Side-chain swaps in an antibody Fv modelled against SirA

An arginine on a short loop between two helices marked the site examined here on SirA, the sporulation inhibitor of replication protein from Bacilli. Every structure and every conclusion about binding below came from computation, and none from measurement.

Target sequence: MRIYSIFHIKKQYQSFVFGRERQLLEMVTTKEPALESSVSKQLSYLCEPIEGRMVQGVLYEHLKKSFPTIQWVNEYMKFEHQFKGGLKIKVCTYHLEAICEGSRMLDLDLFHSLSQMNDSFIAFNAEDSECGWLKPIKHASY

Starting Fv: VH: QVQLQESGPGLVAPSQSLSITCTVSGFSLTSNNVNWVRQPPGKGLEWLGMINDYGSAYYNSALKSRLSISKDNSKSQVFLKMNSLHTDDTARYYCARLYRLVMDYWGQGTTVTVSS VL: DIVLTQSPASLSASVGETVTITCRASGNDVEFAAWYQQKQGKSPQLLVYYEDVLADGVPSRFSGSGSGTQYSLKINSLQPDDFGSYYCQHGPPTTTFGGGTKLEIK

Folding the sequences together gives this model.
Amino acid sequence: MRIYSIFHIKKQYQSFVFGRERQLLEMVTTKEPALESSVSKQLSYLCEPIEGRMVQGVLYEHLKKSFPTIQWVNEYMKFEHQFKGGLKIKVCTYHLEAICEGSRMLDLDLFHSLSQMNDSFIAFNAEDSECGWLKPIKHASY
Amino acid sequence: QVQLQESGPGLVAPSQSLSITCTVSGFSLTSNNVNWVRQPPGKGLEWLGMINDYGSAYYNSALKSRLSISKDNSKSQVFLKMNSLHTDDTARYYCARLYRLVMDYWGQGTTVTVSS
Amino acid sequence: DIVLTQSPASLSASVGETVTITCRASGNDVEFAAWYQQKQGKSPQLLVYYEDVLADGVPSRFSGSGSGTQYSLKINSLQPDDFGSYYCQHGPPTTTFGGGTKLEIK
């Protein structure tokens, strides 16, 4: 089971976050409860709020061709495939929580769909300490 | 234990170049950024620039034309070069680690005097 | 470029008093606000980050707060060890420091 937190970085901060993805991962994955509200405030400066209905609409239109079963369970939009496995998406204020249970094809399908919406999505996997942009980022110097 | 140590020339003539080395320990330059900050005698702090995990450098816009920041990850060293020195460049020069987007550890600094 | 206006530039206060130092940014966005303490002849040390989080080992008599373009450092019950200079900081994409506040205990 793979769990991702996916953020939409504001366009003006792409260059700032480029080469600081590990710094952002460490901030987002901090386990100190006293920091939770302060970290959330800092994320609101860097990230666009997730437009839930728009994101869910795009995911539905892109993924319905590949996933026979699509349903809402609690706060999750679920996509199920007999061979690939299950993909669950929860929309939060500043990120998407994605749960992939099964084939790596789930991850690829999700990332491809999101990357067509925007060029500023970054995904974090806290358990594996991995992060990456869903599209290549254009380097900028200041 | 995180440590940063600056090493510089001390005294430099005007119009010459300044080179300062920041040697770090207790963290990796491939996953931490390093900032350069200076402080003229009796004055405040001035950010000079930084180098990110990938080796891309960013500079104070007022000083950009004279600054160069680079690093050697295998030696745990970050380098600051400043060209065309003026007496106004006399300052204490610091390097500092960026962790979770804040400068949490600072070196002790090295004083550079620009004088004839 | 963001300009940070820090006030006061200098401040004298007695041991046991409460003081407040303020910093105002020239823009609408305040990101990663931090405060640094610099004692005479020493390097700056991180005091407060993310606007209101105390760095490790910082006494609870220090507190940060802020909203919008303005943020403050408050020091309750001043101690002799608190004198020195204080700097606010804000970024990104670059880093900007305030002009500093020299705190003298009288």

Binder residues carry the prefix HC (heavy chain) or LC (light chain), and unprefixed residues belong to SirA. Numbering runs sequentially along each chain and follows no antibody scheme. In the starting model, HC Asn33, HC Met50 and HC Leu101 met that arginine, Arg20, while the light chain lay mainly along the stretch from Leu35 to Leu46. Each mutant carried one swap and was compared with the parent, meaning the best design up to that point.

1. The HC Tyr99Leu swap in CDR-H3 was predicted to leave the Fv about as able to bind SirA as before. Leucine rested against Glu26 as the tyrosine had, and its backbone added a hydrogen bond to Gln23. Nearby, HC Tyr58 reached Gly19 and HC Leu98 reached Gln23, but hydrogen bonds from HC Ser31, HC Asn33 and HC Asn52 disappeared. Gains and losses may have cancelled, and the aromatic ring seemed dispensable. The starting design remained the parent.

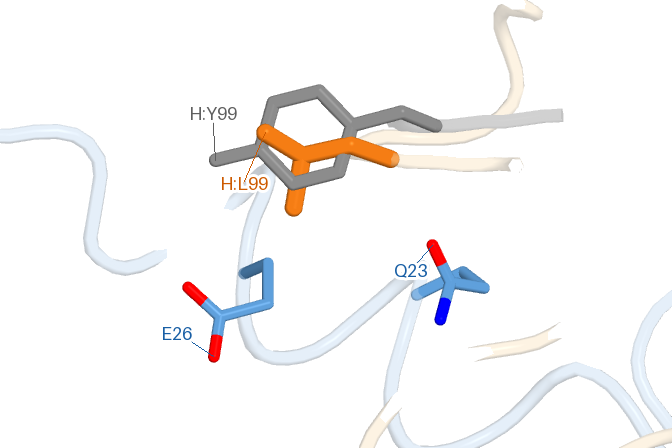
HC Tyr99Leu beside Gln23 and Glu26, with the old side chain in gray, the new one in orange and target residues in blue. Only one of the repeated predictions is pictured each time, with dashes for its possible hydrogen bonds; the description keeps to bonds found in a majority of the models.

2. With HC Asn52Ser in CDR-H2, the mutant outperformed the parent in the predictions. Asparagine had lain against Gly19 and hydrogen-bonded to the Phe18 backbone, whereas serine kept only the Gly19 contact. HC Met50 now touched Gly19, HC Asp53 touched Arg22 and HC Asn33 touched Gln23, although hydrogen bonds from HC Ser31, HC Asn33 and HC Asp53 were lost. A smaller side chain may have let its neighbours settle more closely around the glycine loop. This swap was carried forward.

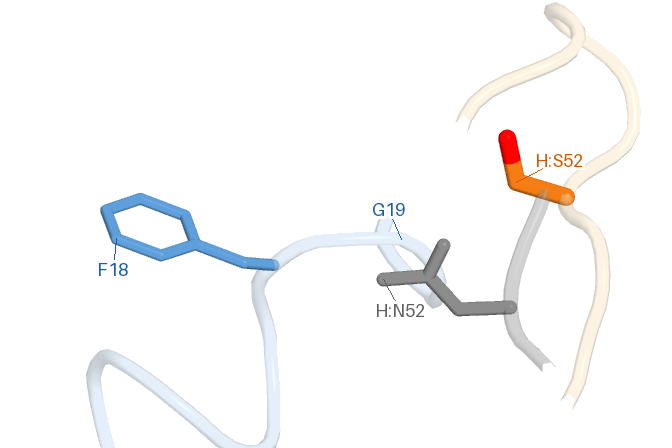
HC Asn52Ser beside Phe18 and Gly19.

3. With LC Tyr50Arg in CDR-L2, computed binding came out far weaker than for the parent. The tyrosine had lain across Met27, Ser38 and Gln42, and the mutant could not be placed on SirA with confidence. A flat ring suits such an uncharged, partly hydrophobic surface, and a flexible, charged arginine was probably a poor substitute. Tyrosine was kept.

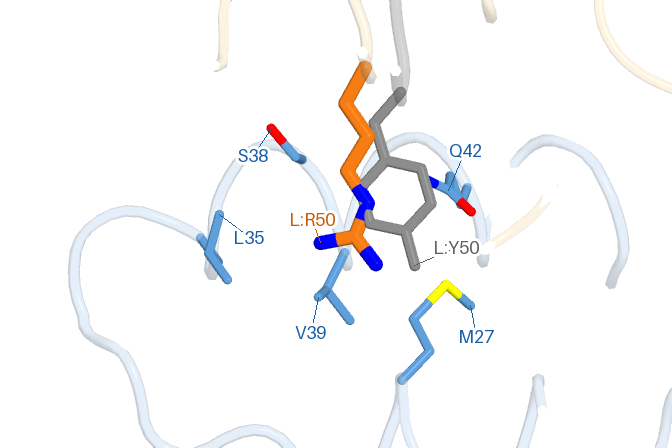
LC Tyr50Arg with Met27, Leu35, Ser38, Val39 and Gln42.

4. The HC Leu101Val mutant was expected to be much less able to bind. In the parent, this CDR-H3 leucine had nestled against Phe16, Arg20 and Gln23, but with valine no reliable complex emerged. Valine is also hydrophobic, yet it is shorter and branches next to the backbone, so it may have lacked the reach to fill this space. The swap was dropped.

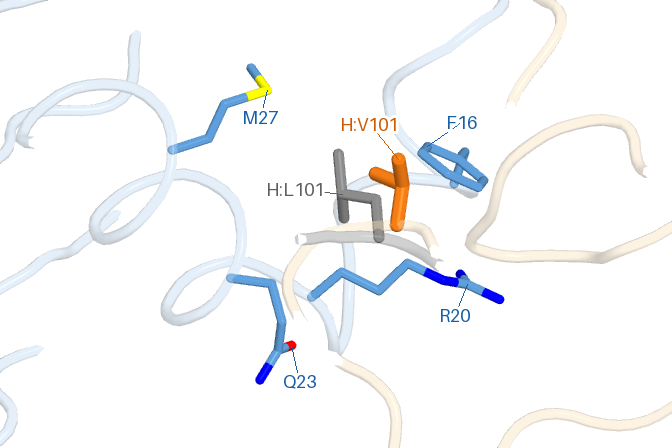
HC Leu101Val, superposed on the parent's pose, with Phe16, Arg20, Gln23 and Met27.

5. With LC Tyr49Leu in the framework, the Fv underperformed the parent in the modelling. The tyrosine had only grazed Leu35, and leucine made no consistent contact with SirA. So marginal a contact hardly explained the decline. The ring may have helped support the adjoining CDR-L2, and it was retained.

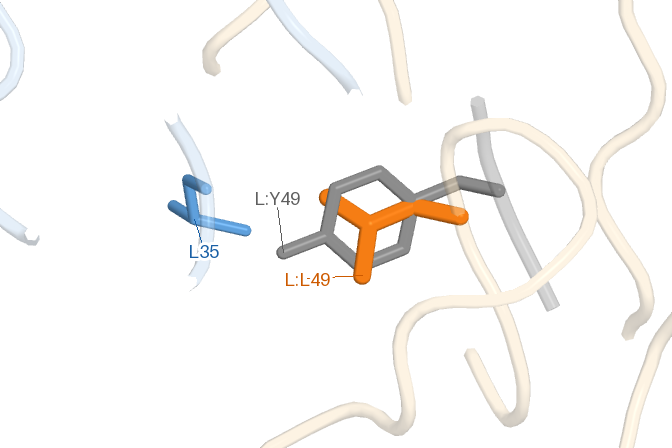
LC Tyr49Leu near Leu35.

6. With HC Leu98His in CDR-H3, predicted binding fell far below that of the parent. Leucine had pressed against Arg20 and Gln23, whereas the histidine mutant had no well-defined binding mode. Both target residues have polar tips on hydrocarbon stems, which a leucine can cover without needing a hydrogen-bond partner. A rigid, polar imidazole probably fitted them less well, and the parent stood.

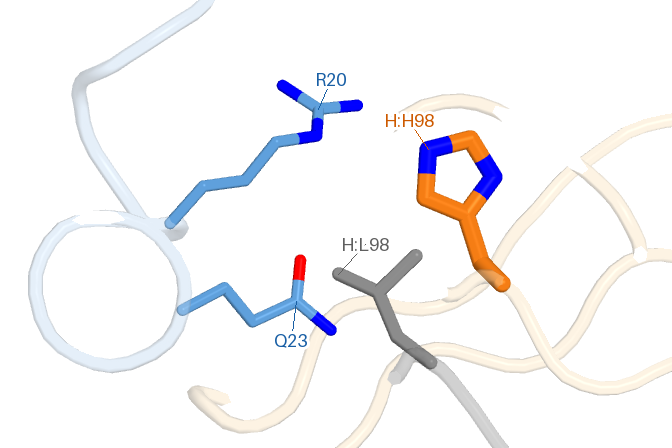
HC Leu98His beside Arg20 and Gln23.

7. The HC Asp53Glu swap in CDR-H2 was predicted to leave the Fv far less able to bind. Aspartate had sat against Arg22 and formed a salt bridge with it, but the position of the mutant on SirA was uncertain. Because the charge was unchanged, the extra methylene presumably misplaced the carboxylate or disturbed the loop. Aspartate stayed.

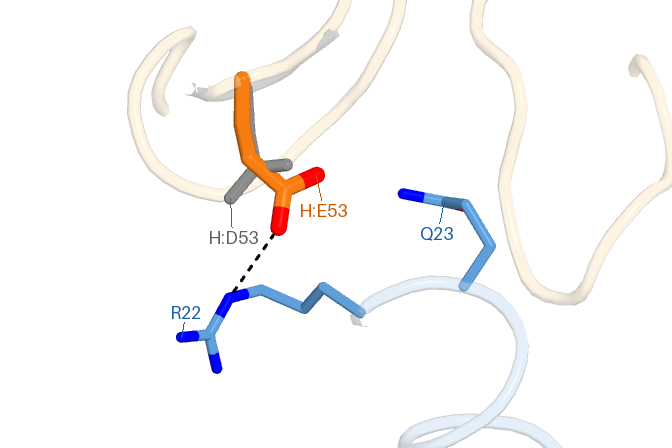
HC Asp53Glu beside Arg22 and Gln23.

8. With HC Asn33Ser in CDR-H1, the modelled mutant roughly matched the parent. Serine preserved the hydrogen bond to the Gly19 backbone but gave up the asparagine's packing and hydrogen bond with Gln23. HC Tyr58 lost its own bond to Gly19, while LC Tyr50 gained contact with Val39 and the LC Gly66 backbone bonded to Lys41. Either small polar residue appeared adequate here, and the parent was left unchanged.

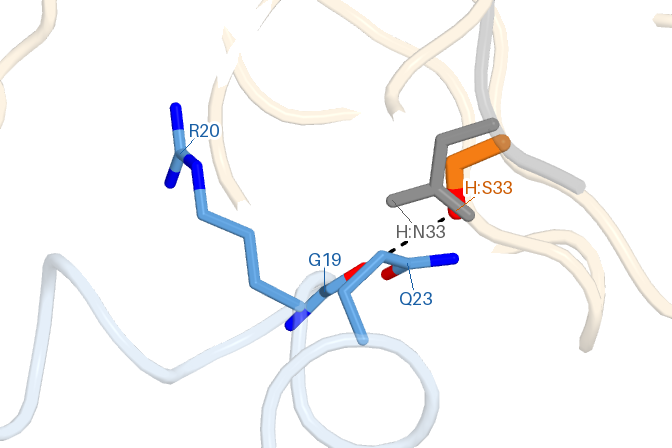
HC Asn33Ser with Gly19, Arg20 and Gln23.

9. With LC Glu51Tyr in CDR-L2, binding was computed to be much weaker than for the parent. Glutamate had lain along Lys41, formed a salt bridge with it and hydrogen-bonded to Tyr45. The mutant yielded no trustworthy arrangement on the target. Tyrosine removed the charge that complemented the lysine and also added bulk, either of which could have been responsible. The swap was discarded.

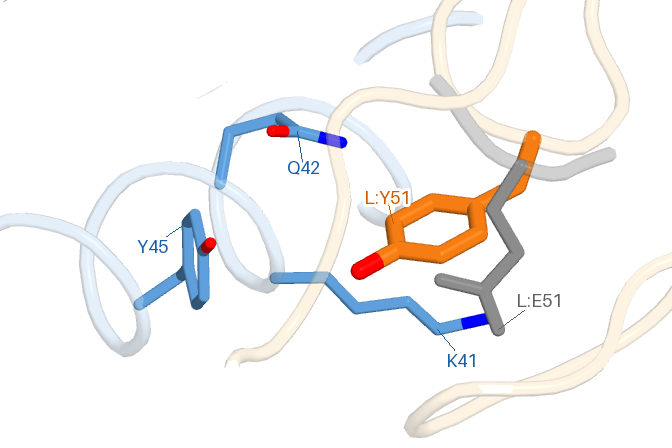
LC Glu51Tyr with Lys41, Gln42 and Tyr45.

10. The HC Met50Trp mutant was predicted to be far less able to bind. At this CDR-H2 position, tryptophan still contacted Gly19 and Arg20, as methionine had. However, HC Tyr54 lost its packing against Glu21, and HC Tyr58 lost its contact with Phe18 and its bond to the Gly19 backbone, touching Ser141 instead. The large indole seemed to have displaced the neighbouring tyrosines from the target loop. Methionine was kept.

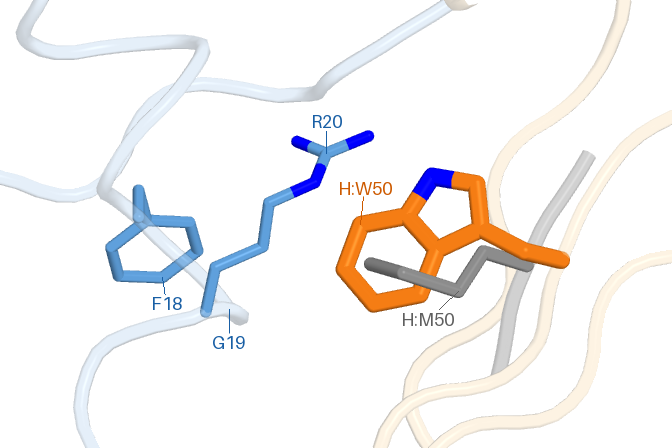
HC Met50Trp with Phe18, Gly19 and Arg20.

11. With HC Arg100Gln in CDR-H3, the Fv fell well short of the parent in the predictions. Arginine had formed a salt bridge with Glu32, and the glutamine mutant could not be docked convincingly. Glutamine is shorter and neutral, so it probably could not satisfy an acidic patch that also included Glu26. The parent again stood.

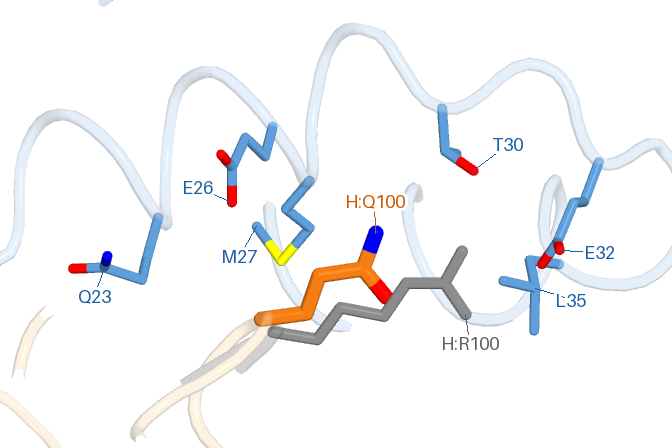
HC Arg100Gln, superposed on the parent's pose, with Gln23, Glu26, Met27, Thr30, Glu32 and Leu35.

12. With HC Leu101Phe, predicted binding came out stronger than for the parent. Phenylalanine kept the leucine's contacts with Phe16, Arg20 and Gln23, extended to Leu24 and Met27, and added a backbone hydrogen bond to Gln23. Elsewhere, LC Tyr50 exchanged Ser38 for Val39, the LC Gly66 backbone bonded to Lys41, and HC Asn33 no longer packed against Gln23. Together with the valine result, this suggested a hydrophobic pocket that leucine had only partly filled. The mutant, now carrying HC Ser52 and HC Phe101, became the parent.

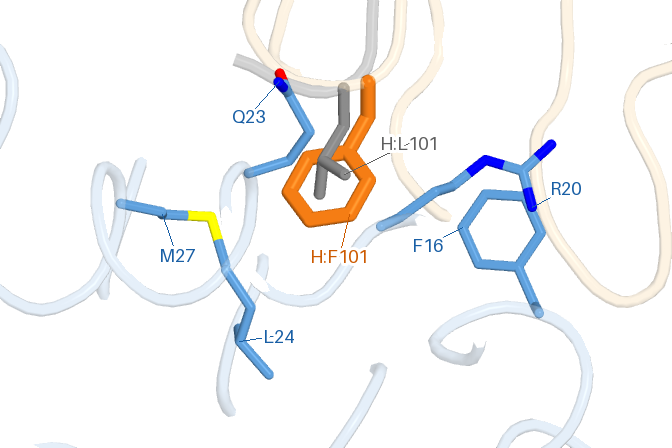
HC Leu101Phe with Phe16, Arg20, Gln23, Leu24 and Met27.

13. The HC Phe101Asn swap was expected to leave the Fv much less able to bind. In place of the ring's broad contact with Phe16, Arg20, Gln23, Leu24 and Met27, the mutant offered no dependable interface. Asparagine is small and polar, and it would have left the pocket underfilled while placing an amide among hydrophobic groups. The residues tried here were all consistent with a need for nonpolar bulk and reach. Phenylalanine was retained.

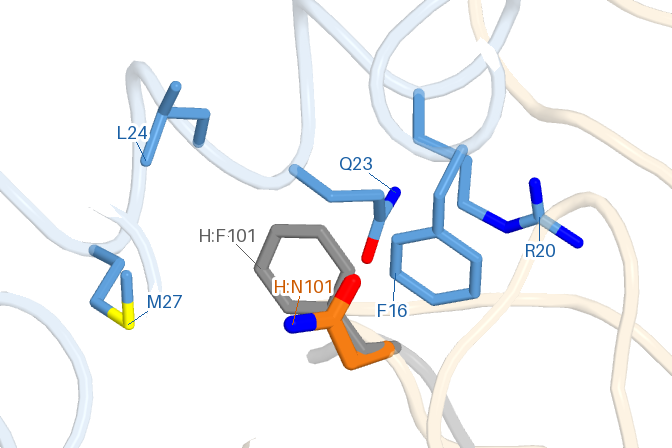
HC Phe101Asn, superposed on the parent's pose, with Phe16, Arg20, Gln23, Leu24 and Met27.

14. With LC Glu31Leu in CDR-L1, the mutant was computed to outperform the parent. Glutamate had sat among Tyr13, Tyr45 and Leu46 and hydrogen-bonded to the Leu46 backbone. Leucine lost that bond but touched the same residues along with Gln42, while LC Asp29 gained contact with Tyr45 and HC Arg100 with Glu26. This largely hydrophobic patch probably accepted a leucine more readily than a carboxylate, which is costly to strip of water. The swap was carried forward.

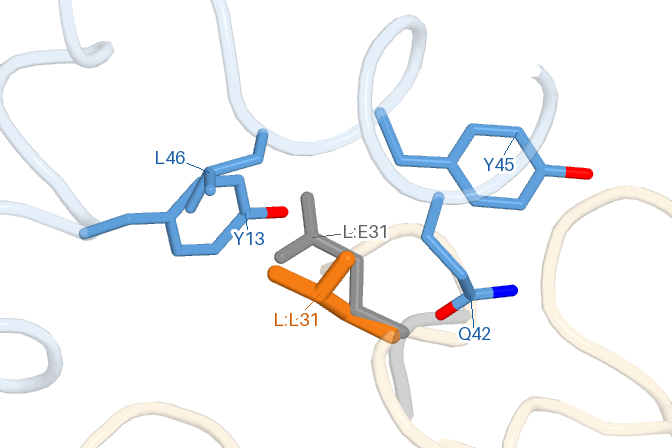
LC Glu31Leu with Tyr13, Gln42, Tyr45 and Leu46.

15. With LC Val53Phe in CDR-L2, predicted binding came out about equal to that of the parent. Valine had touched Leu35, and phenylalanine touched both Leu35 and Ala34, while LC Tyr50 picked up Leu35 and Ser38. The added contact brought no clear benefit, perhaps because it lay at the rim of the interface. Valine was kept.

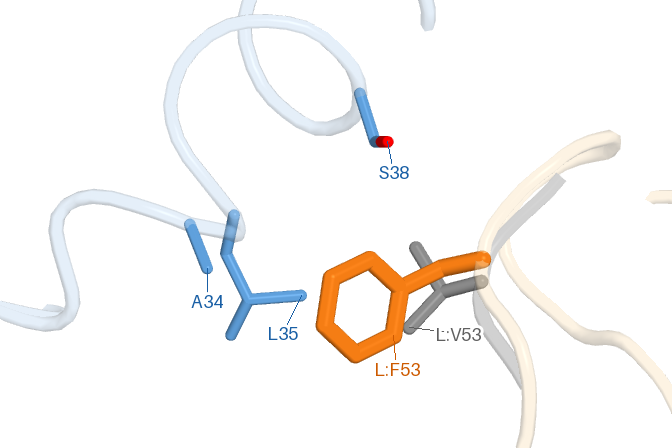
LC Val53Phe with Ala34, Leu35 and Ser38.

The best design overall was mutant 14, which combined HC Asn52Ser, HC Leu101Phe and LC Glu31Leu. It was predicted to bind far better than the starting Fv, and its interface was modelled with confidence.

Final Fv: VH: QVQLQESGPGLVAPSQSLSITCTVSGFSLTSNNVNWVRQPPGKGLEWLGMISDYGSAYYNSALKSRLSISKDNSKSQVFLKMNSLHTDDTARYYCARLYRFVMDYWGQGTTVTVSS VL: DIVLTQSPASLSASVGETVTITCRASGNDVLFAAWYQQKQGKSPQLLVYYEDVLADGVPSRFSGSGSGTQYSLKINSLQPDDFGSYYCQHGPPTTTFGGGTKLEIK

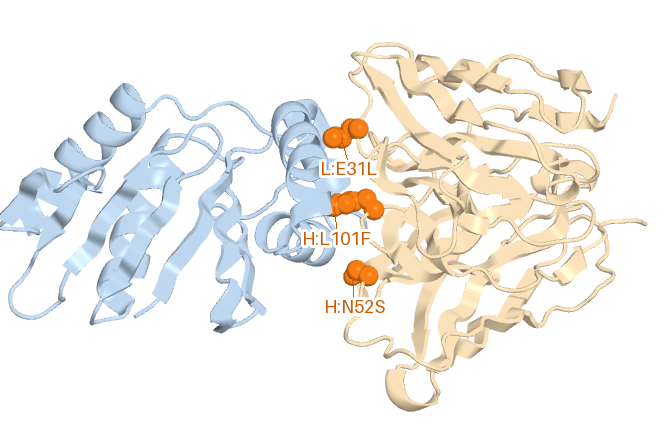
The final complex, with SirA in pale blue, the Fv in pale orange and the side chains that differ from the start as orange spheres.

Taken together, the predictions favored nonpolar side chains on the hydrophobic parts of SirA. They preferred phenylalanine at HC 101 for the pocket formed by Phe16, Arg20, Gln23, Leu24 and Met27, with leucine beside it at HC 98. They also preferred leucine at LC 31 against Tyr13, Tyr45 and Leu46, and tyrosine at LC 50 over Met27 and Gln42. Around these patches they favored matched charges, with HC Asp53 facing Arg22, HC Arg100 facing Glu26 and Glu32, and LC Glu51 facing Lys41. At the Gly19 loop, a small serine at HC 52 and a flexible methionine at HC 50 did best.

HC 33, HC 99 and LC 53 tolerated the alternatives tried, without predicted gain. The models argued against short or polar residues in the pocket, charge on the hydrophobic patches, extra bulk at HC 50, loss of the ring at LC 49, and removing or even lengthening a salt-bridging side chain.